Biochemist: The site on this Pseudomonas acyl carrier protein mixes aspartates and glutamates with exposed aliphatic side chains. How does an antibody Fv cover the greasy parts without stranding the charges beside them?

The target sequence: MADPHSEMVIRCIVERLGLDRPPPVETRLIDLGMDSLDIVELLEDINKETGETISVKAISEGTTVSQLTALTRVQ

The starting Fv: VH: QVQLVQSGAEVKKPGSSVKVSCKSSGGSFSSQFTSWVRQAPGQGLDWMGGIYHSYGLIAYAQKFQGRVTISADIFSNTAYMELNSLTSEDTAVYFCARKITSLPGFSLDVWGQGTTVTVSS VL: QSALTQPPAVSGTPGQRVTISCSGSDSNGVFPNVNWYQQFPGTAPKLLIYSNTKRPSVVPDRFSGSKSGTSASLAISGLQSEDEAEYYCAATDFLKPVLVFGGGTQLTVL

Folding the sequences together gives this model.
């Protein structure tokens, strides 16, 4: 079953970074070549979709795409 | 199209402060990161800090921590950098720079014309 | 000393390919992106390369960037007299919004 939230997060990543294809969900954000400003802007994109205010402080060097999806999910 | 226009040249005495303005025309001011970079005569580029107003992010280079204050006024689309306790070592050209949202990361592709600050007795 | 080390000067002749290196002093650094800036005397810097290898559309394709680990390089092929300028690499951290410039490299076209 497709997960609309995960699809939205992946779309935001693909569009923000200009990727040719979706990254594997186990990929770390740092390995996508993101810097601190990319993270802030990505979170702004996601927060607009969810209505939440997830902070950059929730992100670490080890954070993966799947972990970002979990961190930004609306309860 | 984004343009950055800075305030004019300043001559200051040691121990005083200077406040440089950077007015943005075009684009969304509050959702973009504005950096301040200075260049002393014959020297390289020295990042001072920056502000991302809509996210509430303000960051300073360690070298300037405690002497620099960076702020913004969203209604006038203007960023400010204030440097206190000036010495002759602060004589430099001060630039503001901004990334456009279509480029990733710290891609500073729009620069102000620079503001010359001279600190002399 | 800058956390990013560049040679202070390089030179070449028209038509040559020259490279400018940029090395991190912290081999464990988290610098995912290296940018390059070109600066002519008396003017503001201009973005030349972003995201290690990408060019803004206004930048000629004879400028190229590369990165391997903590080392980055700017290559200029088909060198022209108007390429004589100062070149800076710059990097930022993955989490901290800190920008670091290299010390700069003066390119002279002989």

Structural biologist: Every structure and binding outcome here is predicted, not measured. Numbering runs sequentially along each chain, with no antibody scheme. Each mutant is built from and compared with the parent, the best design so far.

Biochemist: Does light-chain T92E bind the target more tightly than the parent?

Structural biologist: No, predicted binding is weaker. T92, in CDR-L3, rests against target D35, and the mutant has no reliable bound structure. A glutamate there would put one carboxylate beside another, so repulsion is a likely cause.

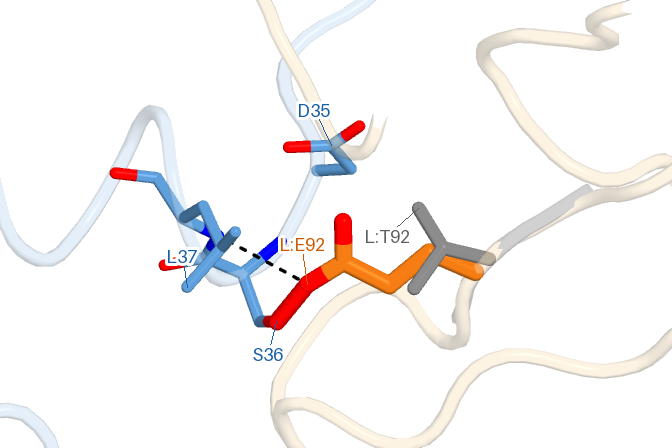
Light-chain T92E near target D35, S36 and L37, with the old side chain gray, the new one orange and target residues blue. In every panel, a dashed line is a polar contact in that particular model; only those that persist from model to model count as bonds in the text.

Biochemist: Is light-chain L95F expected to enhance or reduce affinity?

Structural biologist: It is expected to reduce it. This CDR-L3 leucine lies against target I59 and S60, whereas phenylalanine meets S60 and E61. Trading an aliphatic partner for an acidic one probably serves a hydrophobic side chain poorly.

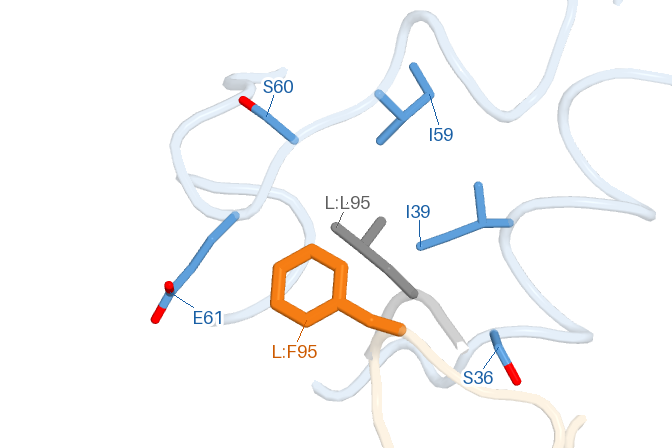
Light-chain L95F with target I59, S60 and E61.

Biochemist: Could heavy-chain G105Y give a tighter hold?

Structural biologist: No, the modelled hold is looser. G105, in CDR-H3, hydrogen-bonds to target D38 through its backbone. With tyrosine, no convincing complex emerges. Such a close backbone approach may leave little room for a side chain.

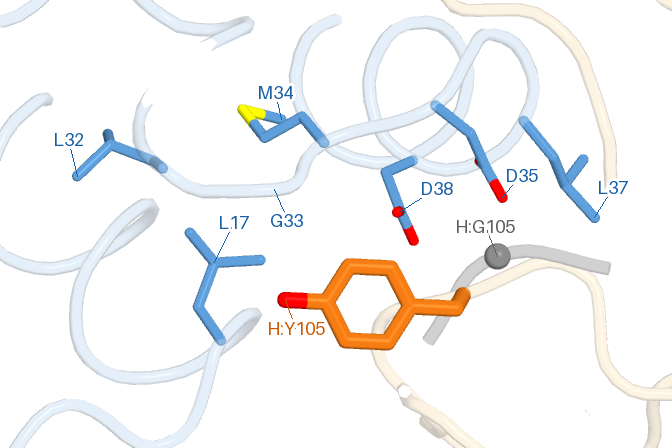
Heavy-chain G105Y near target D35, L37 and D38.

Biochemist: Does light-chain L95M tighten binding?

Structural biologist: No, computed binding is weaker. Leucine's fit against target I59 and S60 gives way to an uncertain pose. Both methionine and phenylalanine are hydrophobic, so I infer that leucine's compact, branched shape matters too.

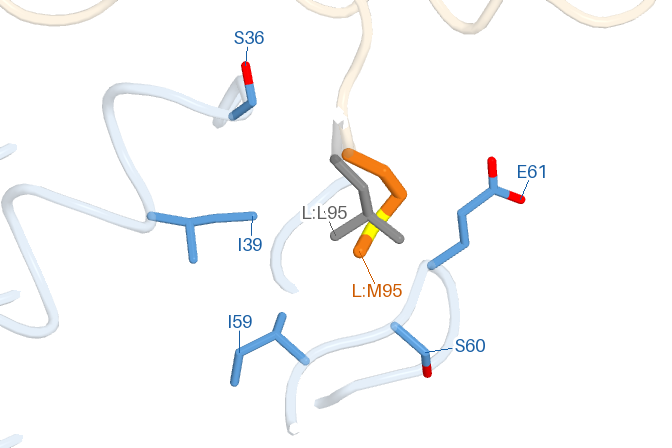
Light-chain L95M with target I59, S60 and E61.

Biochemist: What should heavy-chain F106S with light-chain F94I do to affinity?

Structural biologist: They are expected to reduce it. Heavy-chain F106 covers target L37 and bonds to D35 through its backbone. Light-chain F94 nestles among target L29, I30, M34, I39, I59 and E61, with a backbone-to-backbone hydrogen bond to S36. The mutant cannot be placed reliably. Both substitutions remove nonpolar surface, but their shares of the loss are unknown.

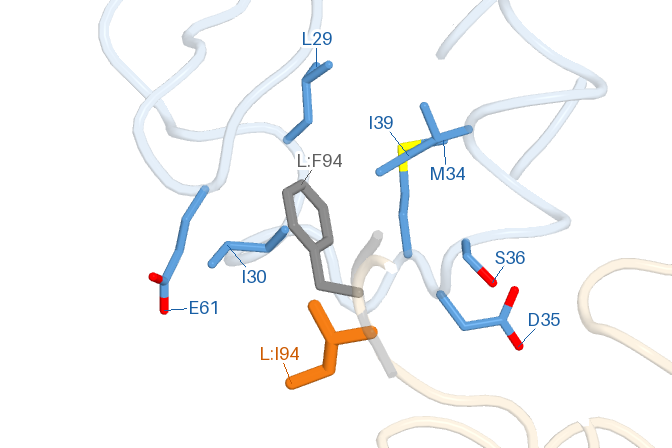
Light-chain F94I, one of the paired substitutions, among target L29, I30, M34 and I39.

Biochemist: Could light-chain N33D strengthen the hold?

Structural biologist: No, a looser hold is predicted. This CDR-L1 asparagine hydrogen-bonds to the backbone of target G33, while the aspartate version has no dependable pose. Aspartate lacks the amide's hydrogen-bond donor and brings negative charge toward target D35 and D38; either could hurt.

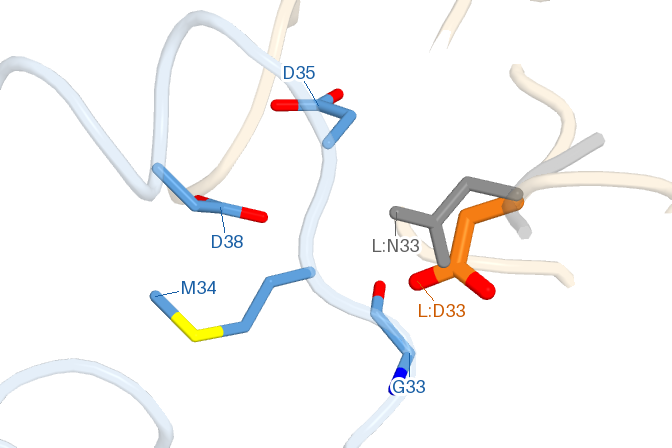
Light-chain N33D near target G33, D35 and D38.

Biochemist: Does heavy-chain F33K with light-chain K96H bind more tightly?

Structural biologist: No, modelled binding is weaker. In the parent, heavy-chain F33 in CDR-H1 leans on target L37, and the backbone of light-chain K96 bonds to target S36. The mutant's placement is unresolved. Lysine may be a poor cover for leucine, even with glutamates nearby, but histidine could also contribute.

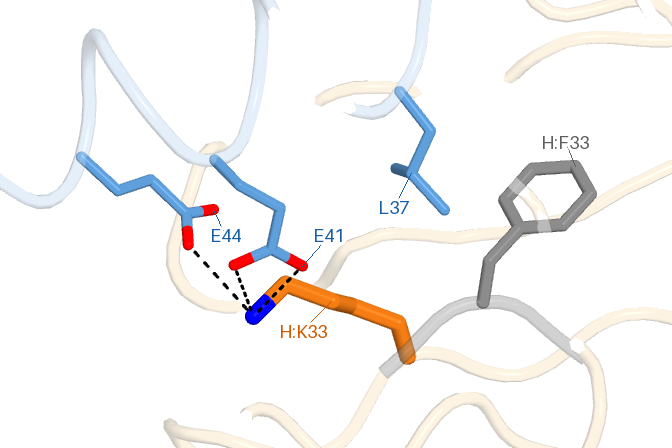
Heavy-chain F33K, one of the paired substitutions, with target L37, E41 and E44.

Biochemist: Is heavy-chain L57V expected to be enhancing or reducing?

Structural biologist: Neither, so the parent stays. This CDR-H2 leucine only grazes target V40, and valine makes no lasting contact. Heavy-chain Y52 also loses V40, while light-chain T92 gains a hydrogen bond to target S36. These peripheral changes seem to balance.

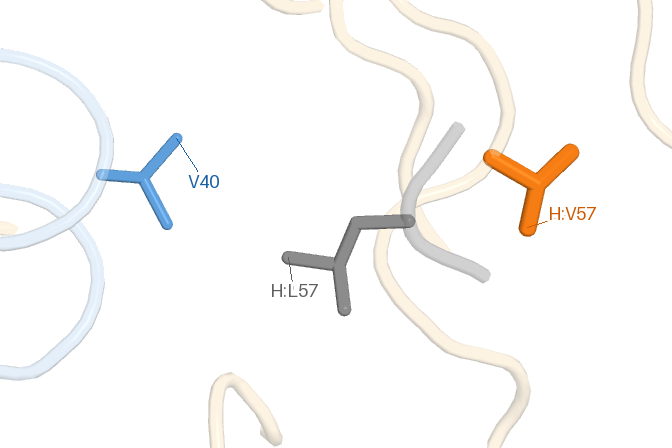
Heavy-chain L57V beside target V40.

Biochemist: Could light-chain P97I give a firmer hold?

Structural biologist: Yes, the predicted hold is tighter, and this becomes the parent. The CDR-L3 proline just brushes target S36; isoleucine brushes both S36 and V40, and heavy-chain L57 now settles against V40. Better coverage of that valine may help, as might releasing proline's backbone constraint, though such light contacts explain little.

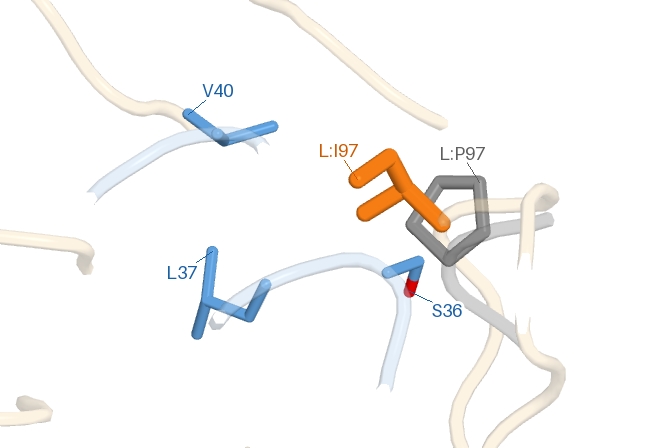
Light-chain P97I with target S36, L37 and V40.

Biochemist: Does heavy-chain F106Y with light-chain F94E bind more tightly than this parent?

Structural biologist: No, predicted binding is far weaker. No credible pose remains to preserve heavy-chain F106's contacts with target D35 and L37, or light-chain F94's many contacts. Burying glutamate among target L29, I30, M34 and I39 should be costly, although the tyrosine's added hydroxyl cannot be cleared of blame.

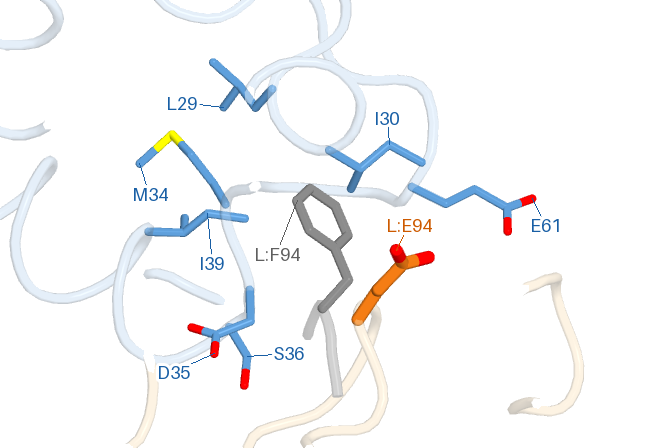
Light-chain F94E, one of the paired substitutions, among target L29, I30, M34 and I39.

Biochemist: Should heavy-chain Y52I with heavy-chain S107A raise or lower affinity?

Structural biologist: They are expected to lower it. Y52, in CDR-H2, spans target L37, V40 and E41; isoleucine keeps the first two but misses E41. Heavy-chain K99 loses L37, though heavy-chain S54 gains a hydrogen bond to target E44. Neither residue at 107 holds a steady contact. I suspect the lost tyrosine, but an indirect effect of alanine is possible.

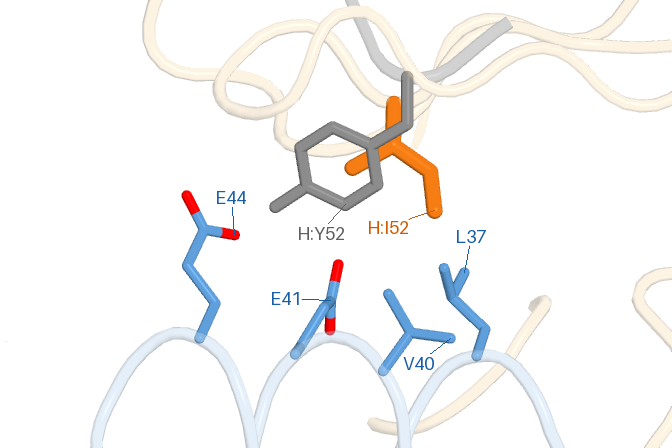
Heavy-chain Y52I, one of the paired substitutions, with target L37, V40 and E41.

Biochemist: Could heavy-chain F106M tighten the hold?

Structural biologist: No, the computed hold stays similar, and phenylalanine is retained. Methionine reproduces both the backbone bond to target D35 and the packing against L37. Nonpolar bulk apparently suffices here, without an aromatic ring.

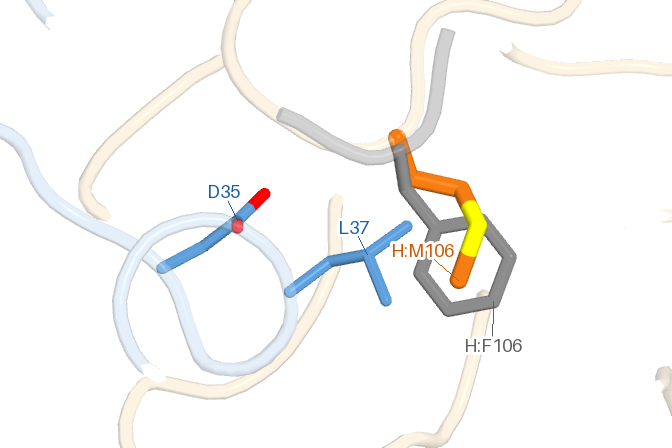
Heavy-chain F106M with target D35 and L37.

Biochemist: Does heavy-chain Y55N bind more tightly?

Structural biologist: No, predicted binding is essentially unchanged, so tyrosine stays. Y55, in CDR-H2, lies across target V40 and E44 and hydrogen-bonds to their backbone. Asparagine keeps only a hydrogen bond to E44. Heavy-chain S54 adds another, while heavy-chain Y52 loses target L37. Polar contacts may make up for the lost packing.

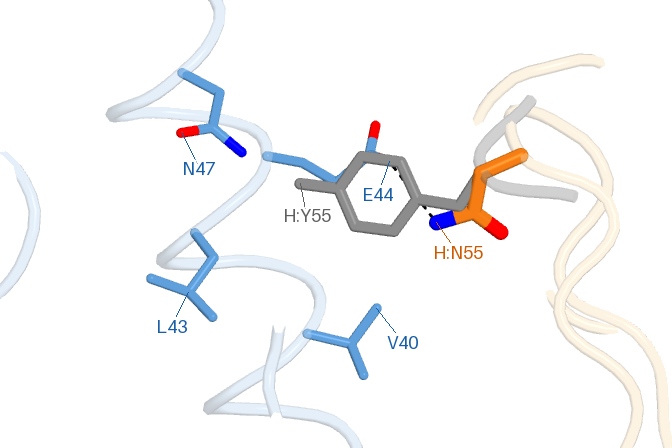
Heavy-chain Y55N with target V40 and E44.

Biochemist: Is heavy-chain G105M expected to enhance or reduce affinity?

Structural biologist: It is expected to reduce it sharply. Glycine's backbone bond to target D38 gives way to a complex with no trustworthy arrangement. Even a flexible side chain fails here, which suggests crowding or a loop shape that depends on glycine.

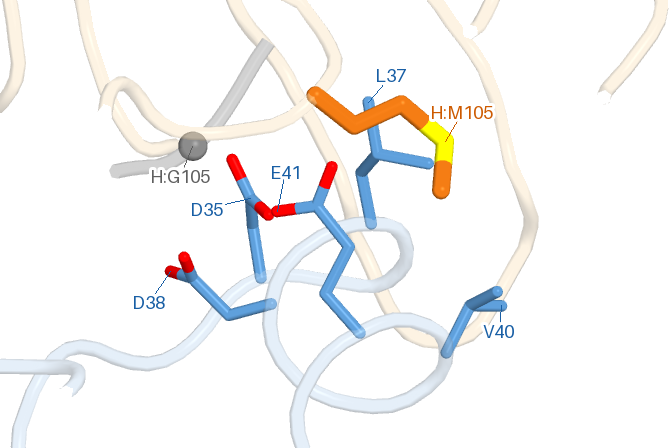
Heavy-chain G105M laid onto the parent's pose, near target D35, L37 and D38.

Biochemist: Could heavy-chain Y52N with heavy-chain G105V give a tighter hold?

Structural biologist: No, the modelled hold is far looser. Asparagine hydrogen-bonds to target E41 but gives up tyrosine's packing on L37, V40 and E41. Valine keeps the backbone bond to target D38 and touches L37, as light-chain I97 now does. However, heavy-chain K99 stops packing against L37 and E41, and light-chain P32 leaves target M34. A side chain at 105 can therefore fit, perhaps at its neighbours' expense, but either substitution could drive the loss.

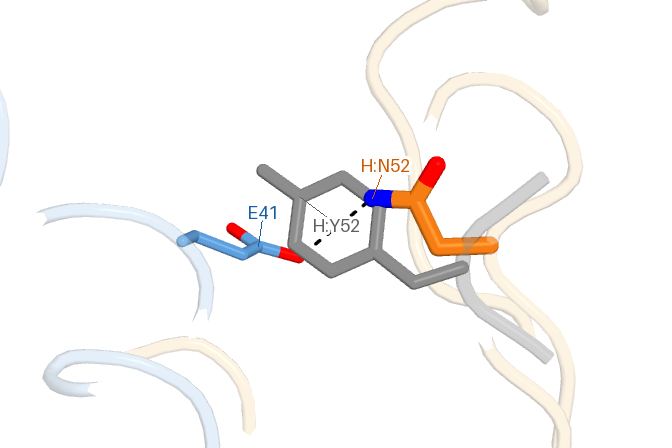
Heavy-chain Y52N, one of the paired substitutions, beside target E41, with the parent laid onto the new pose.

Biochemist: Does light-chain V30I with light-chain T92S bind more tightly?

Structural biologist: Yes, tighter binding is predicted, and both pass into the new parent. In CDR-L1, V30 has no stable contact at this stage, whereas isoleucine just reaches target I30. Serine keeps threonine's packing against target D35 and adds a hydrogen bond to it. Heavy-chain S54 also bonds to target E44. A small hydroxyl donor plausibly suits D35, unlike the earlier glutamate, but neither substitution can claim the gain alone.

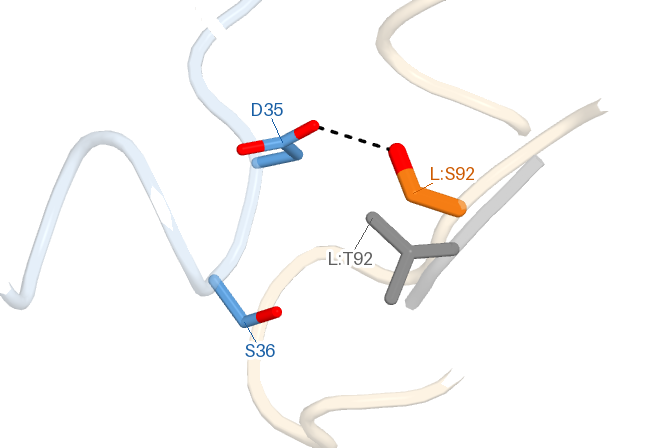
Light-chain T92S, one of the paired substitutions, with target D35 and S36.

Biochemist: Is heavy-chain I100G expected to be enhancing or reducing?

Structural biologist: It is expected to be enhancing, and it is carried forward. Neither residue at this CDR-H3 position steadily touches the target, so the effect looks indirect. Heavy-chain K99 no longer sits near the like charge of target R16. Heavy-chain Y52 gains a hydrogen bond to target E41 while losing its packing on E44, and light-chain I30 settles against target I30. Glycine may let the loop relax into a better fit.

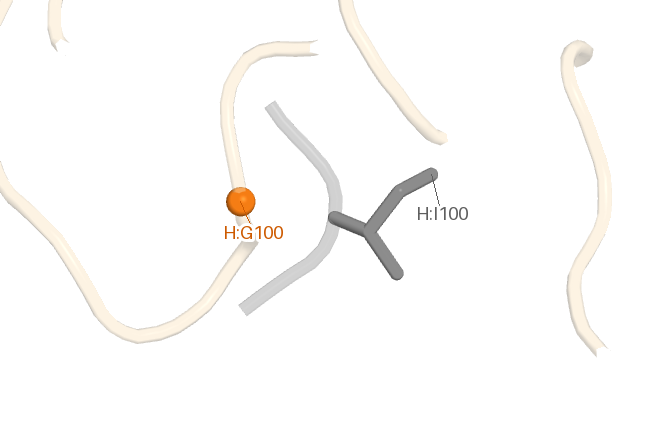
Heavy-chain I100G, with no target residue close enough to be drawn.

Biochemist: Which design comes out best overall?

Structural biologist: The one carrying light-chain V30I, T92S and P97I with heavy-chain I100G. Its predicted binding is far better than the starting design's, and its interface is modelled with confidence.

Its sequence: VH: QVQLVQSGAEVKKPGSSVKVSCKSSGGSFSSQFTSWVRQAPGQGLDWMGGIYHSYGLIAYAQKFQGRVTISADIFSNTAYMELNSLTSEDTAVYFCARKGTSLPGFSLDVWGQGTTVTVSS VL: QSALTQPPAVSGTPGQRVTISCSGSDSNGIFPNVNWYQQFPGTAPKLLIYSNTKRPSVVPDRFSGSKSGTSASLAISGLQSEDEAEYYCAASDFLKIVLVFGGGTQLTVL

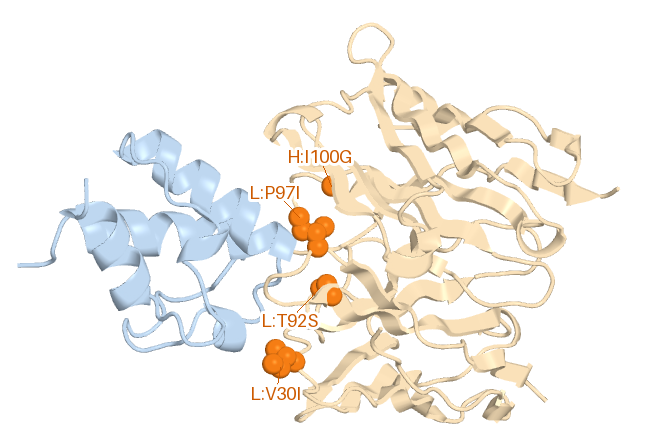
The whole final complex, with the target pale blue, the binder pale orange and side chains that differ from the start as orange spheres.

Biochemist: What does this target want from a binder?

Structural biologist: The predictions favor nonpolar cover for two patches. Light-chain F94 fills the one formed by target L29, I30, M34, I39 and I59, flanked by leucine at light-chain 95 and isoleucine at light-chain 30. Target L37 is covered by heavy-chain F33, light-chain I97 and phenylalanine or methionine at heavy-chain 106. The case for keeping light-chain F94 and heavy-chain F33 rests on contacts and paired substitutions.

Around those patches, they favor well-placed polar partners: light-chain S92 for target D35, light-chain N33 for the target G33 backbone, and heavy-chain Y52 and a K99 salt bridge for target E41. Backbone hydrogen bonds tie CDR-L3 to target S36, and CDR-H3 to target D35 and D38. Glycine is preferred at heavy-chain 100 and 105, while heavy-chain 55 and 57 tolerate the changes tried.

They disfavor acidic residues at light-chain 92 and 33, bulk at heavy-chain 105, phenylalanine or methionine at light-chain 95 and, less certainly, charged side chains over either hydrophobic patch.